The target is a bacterial transposase IS200-like domain-containing protein: MPQSLAKVYLHIVFSTKNRVPVIPEEFRPKAQAYFIQVGASLGSFTEVIFMMPDHINWLCALPRTITIADLVKNIKISSSIKYKELIHHNFEWQKGYGAFSVSQSKLEIVKKYIQNQPEHHRKIDFQTEYRRFLEEYQTEYDEKYVWD

The starting design is a 68-residue minibinder: DAESEAAMEDMVNLMLPLLRRMGLLAMGPVEFVVVSDDGDTITARAHEDERGRIQTRRRRRRNPNRRQ

The predicted pose of the binder on its target:
């Protein structure tokens, strides 16, 4: 459908494996900056990104040079390698992804929602859920690494 | 297979509340796709009815180029 516009905006969503809330707030700025950089190297301009503890909301432009599948595959590979270094060596994304197109007329609404809501409401709740998850999965993960 | 299908259905269930929280369903129907690593898809069209409930239609397609 994106004809001569070459402006296909996508809202792409994928989660950590088993929706494990392992992305800590302290790493969010660096993790998001890395994600944006990898996206740009693939030709995908990021309109906005926000990383929840267990999934990502990524609003981006699909370049005409690669498929959605190739874009997502490559960004998952690169970010997984980086986040294993930054967060935990067992970090993994869920297989698959969800996507929907965003019309130009709705772009600002989606962008504003992503930029504003997570910052104001979920900061404390995510830290609490992250700690609870670590307590439940303690037997499966390296406890020394987790305490960092 | 059944495991991959379950994972795609789980992703659909993640997408629906996100679309509602963004207010997008109040603006009209939204179509989205969930894709497995093997290229199978579920295409969903969601809207909010008059009572505020999310209604969906789902269409599944197996990737014809699947190795398995």
């Amino acid at each position: 459908m994106p004809q001569s516009l070459a402006k296909v905006y996508l809202h792409i969503v994928f989660s950590t494996k088993n929706r494990v809330p392992v992305i800590p707030e302290e790493f969010r700025p660096k993790a998001q900056a890395y994600f944006i950089q990898v996206g740009a190297s693939l030709g995908s301009f990021t309109e906005v990104i926000f990383m929840m503890p267990d999934h990502i909301n990524w609003l981006c432009a699909l370049p005409r040079t690669i498929t959605i599948a190739d874009l997502v595959k490559n960004i998952k590979i690169s970010s997984s390698i980086k986040y294993k270094e930054l967060i935990h060596h067992n970090f993994e994304w869920q297989k698959g992804y969800g996507a929907f197109s965003v019309s130009q007329s709705k772009l600002e609404i989606v962008k504003k929602y992503i930029q504003n809501q997570p910052e104001h409401h979920r900061k404390i709740d995510f830290q609490t859920e992250y700690r609870r998850f670590l307590e439940e999965y303690q037997t499966e993960y390296d406890e020394k690494y987790v305490w960092d | 297979d059944a495991e991959s299908e379950a994972a795609m259905e789980d992703m659909v269930n993640l997408m629906l509340p996100l679309l509602r929280r963004m207010g997008l369903l109040a603006m009209g129907p939204v179509e989205f796709v969930v894709v497995s690593d093997d290229g199978d898809t579920i295409t969903a069209r969601a809207h909010e009815d008059e009572r505020g409930r999310i209604q969906t239609r789902r269409r599944r397609r197996r990737n014809p180029n699947r190795r398995q």

The target site combines a strand surface (including V13 and Y97 to F100), helices rich in aromatic residues (Y113, F126, Y130, F133), and an acidic tail running from E140 to D148. Every structure here, and every gain, loss or tie, is calculated rather than measured. Each design edits the template, meaning the best design so far. The first template is the starting binder, which has no reliably modelled position on the target.

## Design 1: P17F

P17F, in the binder's first helix, underperforms in silico. Replacing proline usually suits a helix, but neither version settles on the target, so no contacts explain the drop. The template stays.

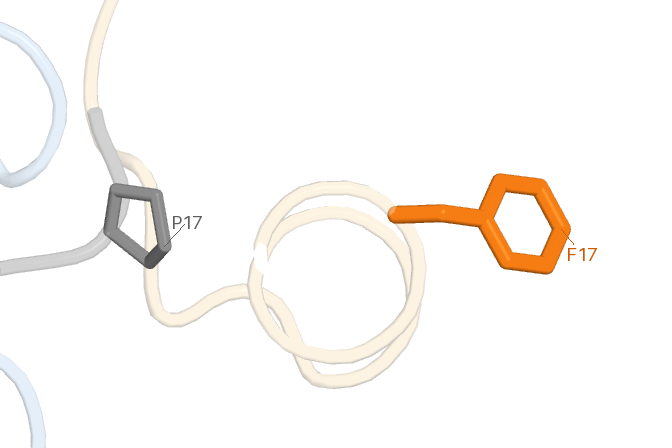
P17F with the old binder laid onto the new pose; close-ups show old side chains in gray, new ones in orange and target residues in blue, though none is near enough here. Here and below, any dashes link polar atoms that lie close in one sampled model; the description keeps to bonds found in a majority of the models.

## Design 2: L18A and R21P

With L18A and R21P, both in the first helix, predicted affinity is lower. The pair removes hydrophobic bulk and adds a helix breaker, but the binder still has no dependable pose, and neither edit can be singled out. Both are dropped.

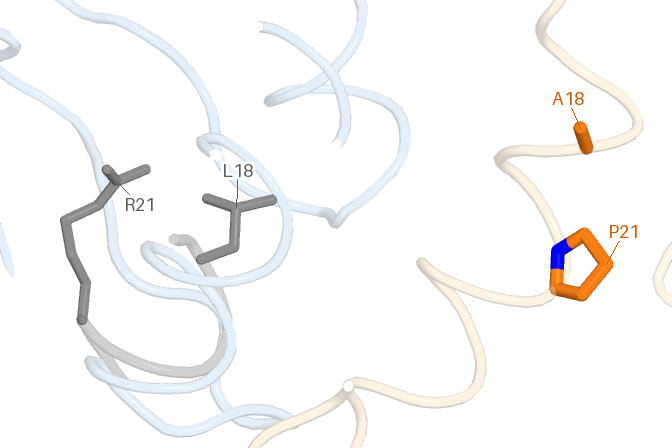
L18A and R21P with the old binder laid onto the new pose and no target residue in range.

## Design 3: E31N

E31N, in the first strand, is expected to enhance affinity greatly. The binder now takes a defined position, with N31 just brushing target F100. So light a contact cannot explain the gain, though shedding a negative charge may help against a site with many acidic residues. This becomes the template.

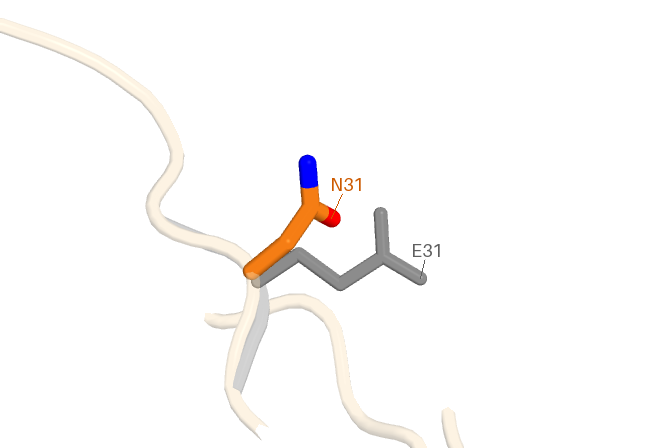
E31N with the old binder laid onto the new pose and no target residue in range.

## Design 4: P17F

On the new template, P17F gives a much lower predicted affinity. P17 rests against target F133, but with phenylalanine there the pose becomes uncertain. The larger ring may not fit this arrangement, and the edit is discarded.

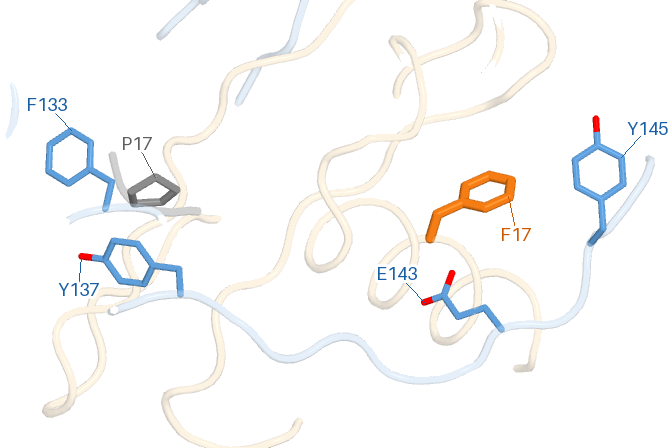
P17F laid onto the earlier pose, with target F133, Y137, E143 and Y145.

## Design 5: P17F and Q55R

P17F together with Q55R, in the third strand, outperforms the template in silico. Where P17 met only target F133, F17 nestles among target F126, E129, Y130 and F133, a largely aromatic pocket suited to its ring. Binder position 55 trades contact with target T139 for a light approach to target E140 and D142, whose charges complement arginine. Binder N13 and R57 also gain contacts, while L24 leaves target V110.

Since P17F alone fares badly, arginine may help establish a pose that accommodates the ring, but Q55R is not tested alone. Both edits enter the template.

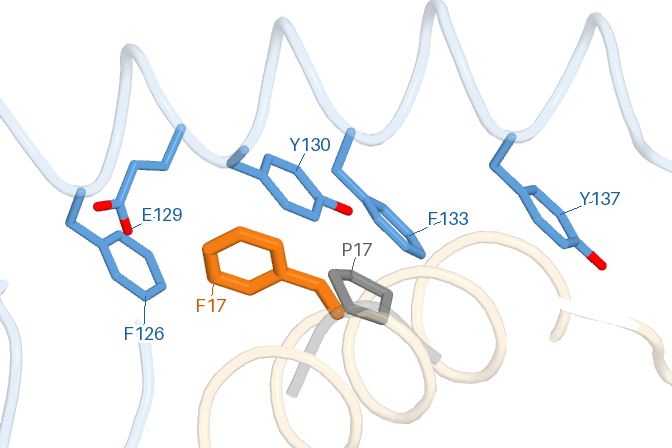
P17F beside target F126, E129, Y130, F133 and Y137.

## Design 6: M15K

The first-helix edit M15K is expected to reduce affinity sharply. M15 lies across target V13, G98, A99 and F100, and with lysine the binder has no reliable placement. Burying a charge on this nonpolar surface is the likely cost. Methionine stays.

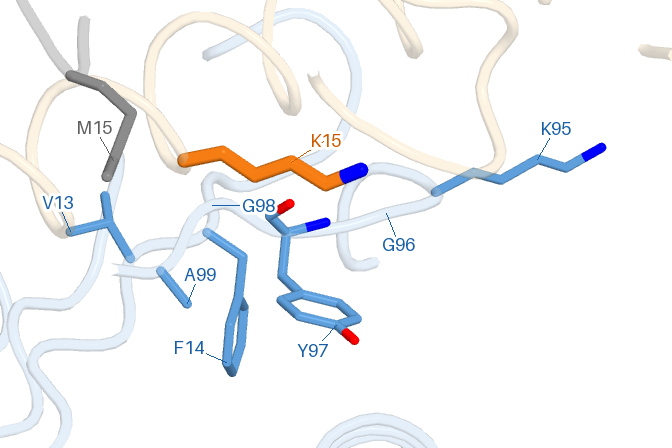
M15K laid onto the earlier pose, near target V13 and Y97 to A99.

## Design 7: L24E

L24E, in the loop after the first helix, underperforms badly in silico. L24 leans on target F100 and K106. Glutamate could in principle pair with that lysine, yet the pose is no longer well defined, suggesting that hydrophobic contact matters more here. The template keeps leucine.

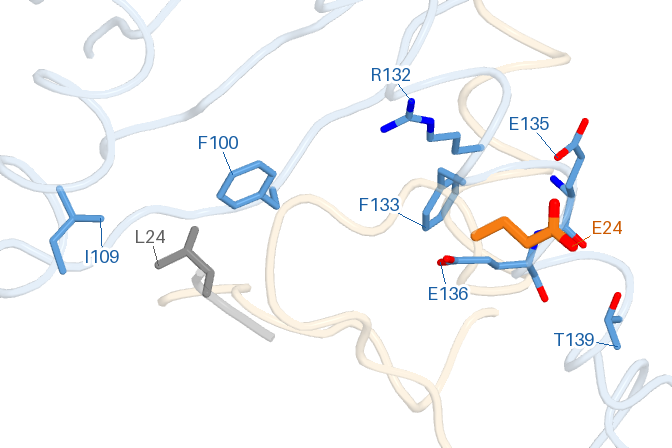
L24E laid onto the earlier pose, with target residues including F100, I109, F133 and E136.

## Design 8: M22R

The design carrying M22R, late in the first helix, is expected to be a far weaker binder. M22 fits among target H11, F100, V110 and Y113, while the arginine version finds no convincing position. This pocket probably cannot satisfy a buried charge, and the edit is set aside.

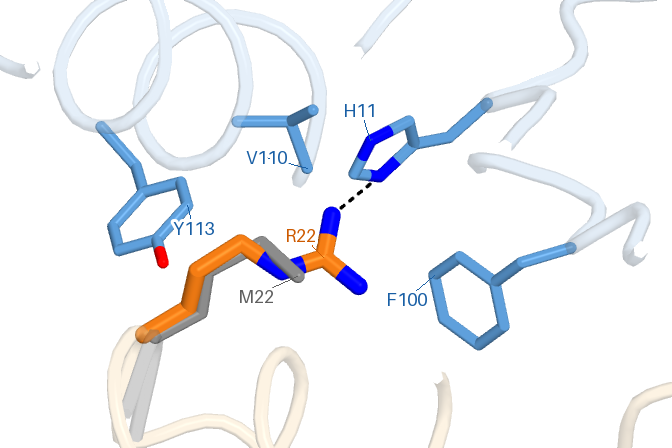
M22R among target H11, F100, V110 and Y113.

## Design 9: R55Y

Predicted affinity falls steeply with R55Y in the third strand. R55 only skims target E140 and D142, yet tyrosine leaves the whole pose in doubt. Charge attraction, which needs no tight contact, may be what arginine supplies. R55 is retained.

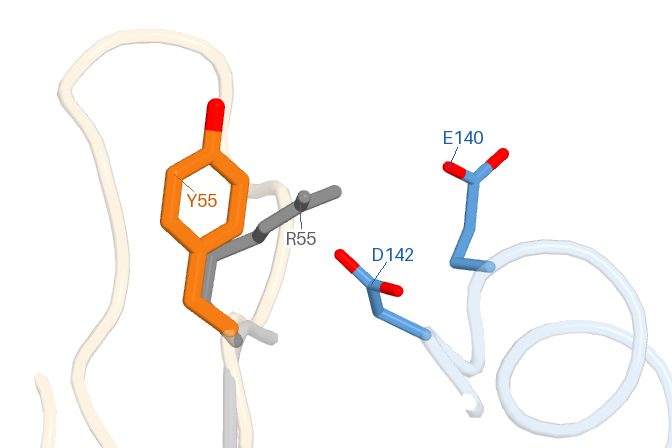
R55Y laid onto the earlier pose, beside target E140 and D142.

## Design 10: T56L

For T56L, also in the third strand, predicted affinity is higher. T56 touches and hydrogen-bonds to target Y137, whereas L56 merely grazes target D142 and E143, so local contacts do not explain the gain.

The surroundings shift too. Binder R21 gains a hydrogen bond to target H120, and binder R58 and R59 settle against target Y145 and V146. Meanwhile, binder R57 leaves Y145 and R58 loses its hydrogen bond to Y137. The benefit may lie in this rearrangement. L56 joins the template.

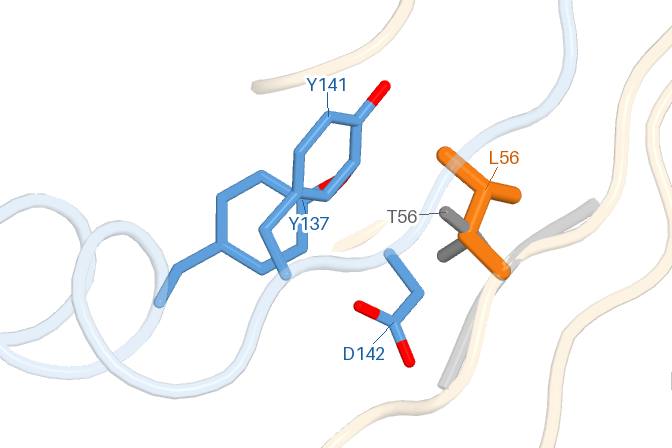
T56L near target Y137, Y141 and D142.

## Design 11: L56V

L56V leaves predicted affinity about the same. Valine makes no lasting target contact, and binder R59 slips off target V146. Leucine's light touch on target D142 and E143 therefore seems dispensable. With nothing gained, the template stands.

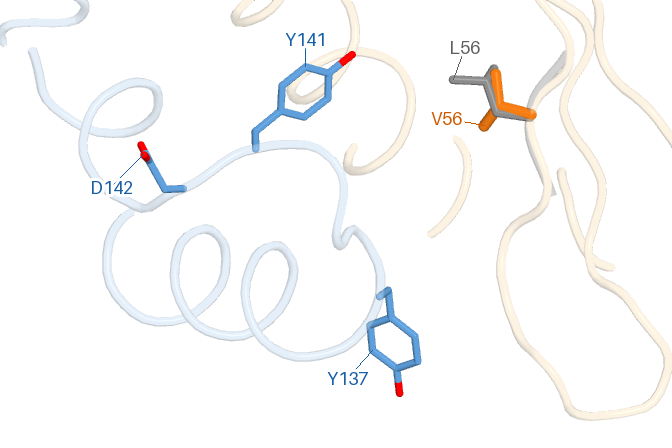
L56V near target Y137, Y141 and D142.

## Design 12: G52H

G52H, in the third strand, is expected to make a much weaker binder. G52 has only a glancing contact with target E140, and with histidine the binder cannot be placed reliably. The position may need glycine's small size or backbone freedom, so glycine remains.

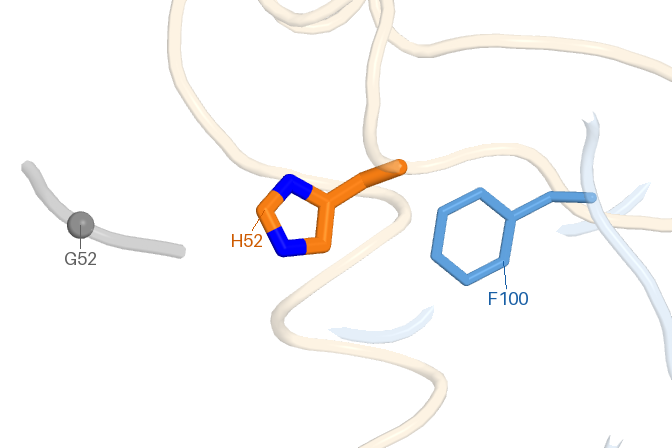
G52H laid onto the earlier pose, with target F100.

## Design 13: R21E and L56T

Combining R21E in the first helix with L56T in the third strand roughly ties the template in silico. R21 hydrogen-bonds to target Y113, Q117 and H120, lies against target F126 and forms a salt bridge with target E129. E21 keeps only a contact with Y113 and puts like charges together near E129. Binder T56 brushes target Y137, while binder L18 and R59 lose contacts.

These changes look costly, so the contacts do not explain the tie. Neither edit is kept.

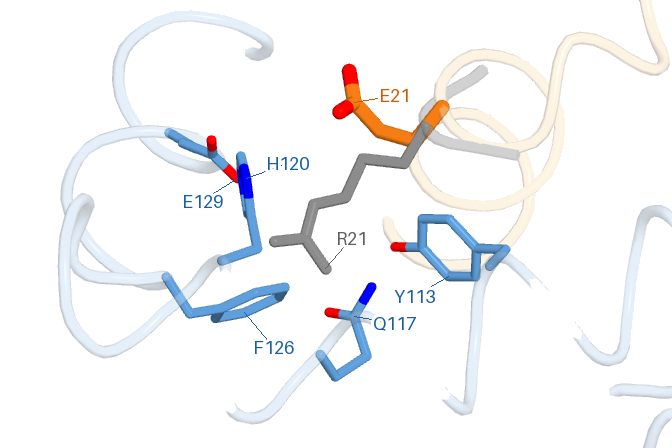
R21E among target Y113, Q117, H120, F126 and E129.

## Design 14: L14W and L18K

Together, the first-helix edits L14W and L18K are expected to reduce affinity greatly. Both leucines touch target V13 and F126. W14 keeps target R19, H55 and F126 but exchanges V13 for Y130, while K18 gives up its hydrophobic contacts for a hydrogen bond to target N57. Binder M11 also leaves V13, and binder R58 and R59 lose contacts with the tail. Extra bulk, buried charge or both could be responsible. The leucines stay.

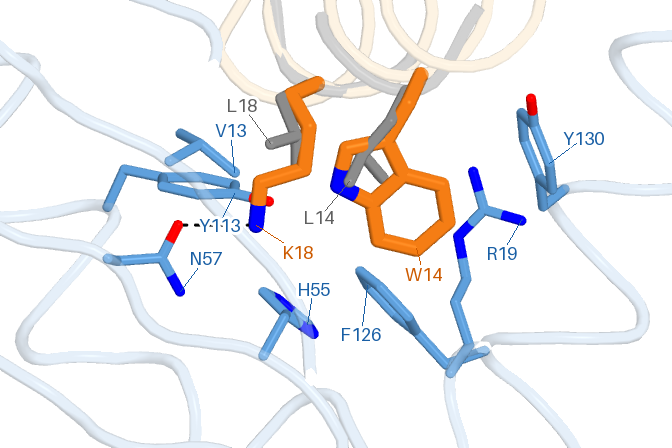
L14W and L18K with target residues including V13, H55, N57, F126 and Y130.

## Design 15: R58N and R62Y

R58N in the third strand and R62Y in the following loop have little net effect on predicted affinity. R58's salt bridge to target E143 and contact with target Y145 disappear, as does R62's faint contact with target W147. Neither replacement engages the target steadily, and contacts shuffle around binder R21, M22, L24 and F32. These arginines appear replaceable, but the template is unchanged.

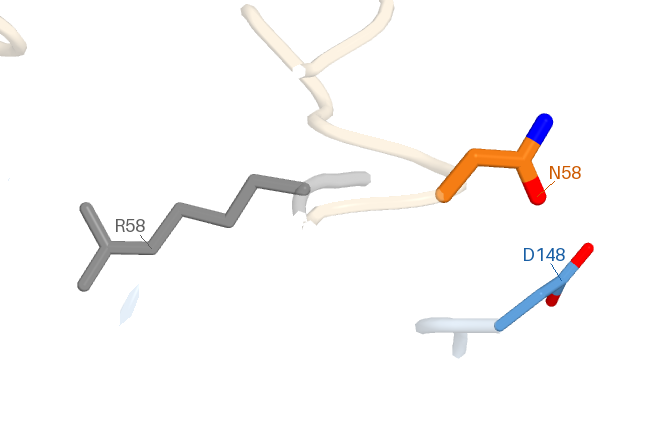
R58N with the old binder laid onto the new pose, near target D148.

## Design 16: F17I

In the first helix, F17I performs on par with the template in silico. Isoleucine loses target E129 but keeps target F126, Y130 and F133, and binder N13 now reaches Y130 too. The pocket seems to accept a large hydrophobic side chain without requiring a ring. F17 stays.

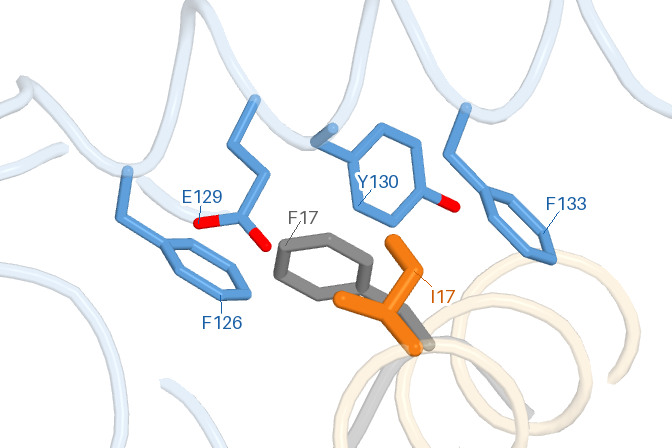
F17I against target F126, E129, Y130 and F133.

## Design 17: R59S

The third-strand edit R59S is expected to leave affinity essentially unchanged. R59 rests on target V146, while serine only skirts it and target K144. Binder L18 also loses target F126. Arginine probably adds little here, and the edit is not carried forward.

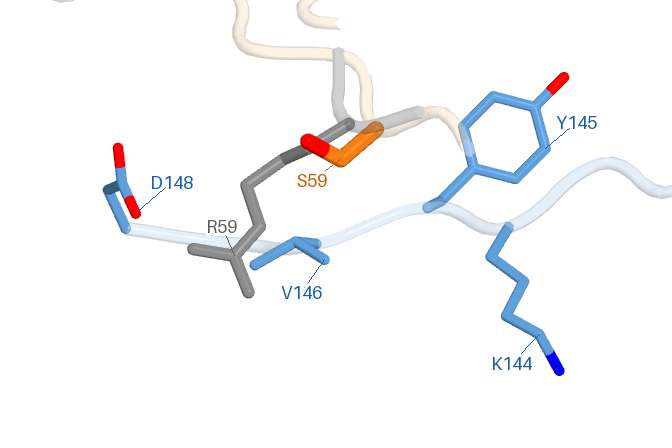
R59S near target K144, Y145, V146 and D148.

## Design 18: V30I

Predicted affinity holds steady with V30I in the first strand. Isoleucine makes fuller contact with target F100 than valine does, but binder R21 loses its hydrogen bond to target H120 and binder R58 leaves target Y145. These changes may offset each other. The template keeps valine.

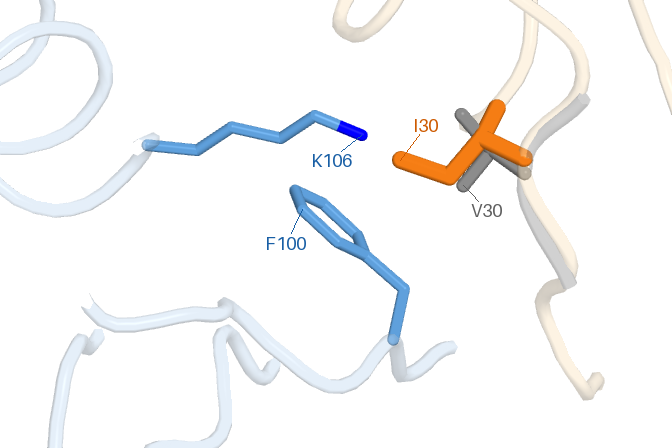
V30I beside target F100 and K106.

## What the target wants

The best design overall is design 10, carrying P17F, E31N, Q55R and T56L: DAESEAAMEDMVNLMLFLLRRMGLLAMGPVNFVVVSDDGDTITARAHEDERGRIRLRRRRRRNPNRRQ

It has a confidently modelled interface and far outperforms the starting binder in silico.

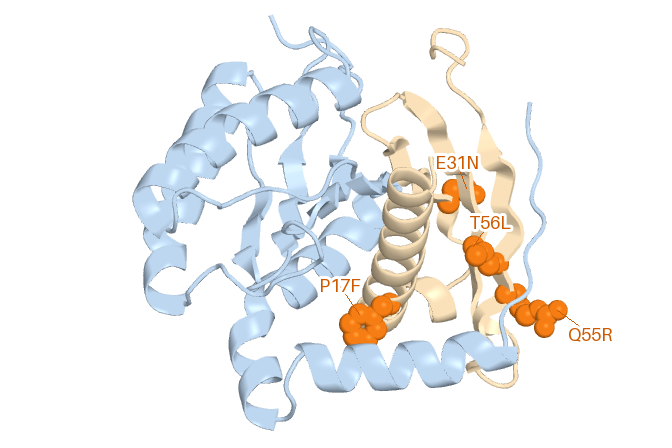
The final complex, with the target in pale blue, the binder in pale orange and side chains that differ from the start as orange spheres.

The predictions favor a binder with a hydrophobic helix face. Its L14, M15, L18 and M22, followed by L24, cover the surface around target V13, F100 and F126. Binder position 17 suits phenylalanine or isoleucine against target F126, Y130 and F133, although phenylalanine succeeds only with R55 present. In the model, backbone hydrogen bonds also join binder V33, V35 and R60 to target A99, Y97 and V146, respectively.

Elsewhere on the binder, the predictions favor asparagine over glutamate at 31, glycine at 52, and arginine at 55 near target E140 and D142. Leucine and valine do equally well at 56, while 30, 58, 59 and 62 tolerate the edits tried. Even R21's polar network can be lost without net cost when paired with L56T.

The computed results argue against charges at binder positions 15, 22 and 24, histidine at 52, tyrosine at 55, and the combination of W14 with K18.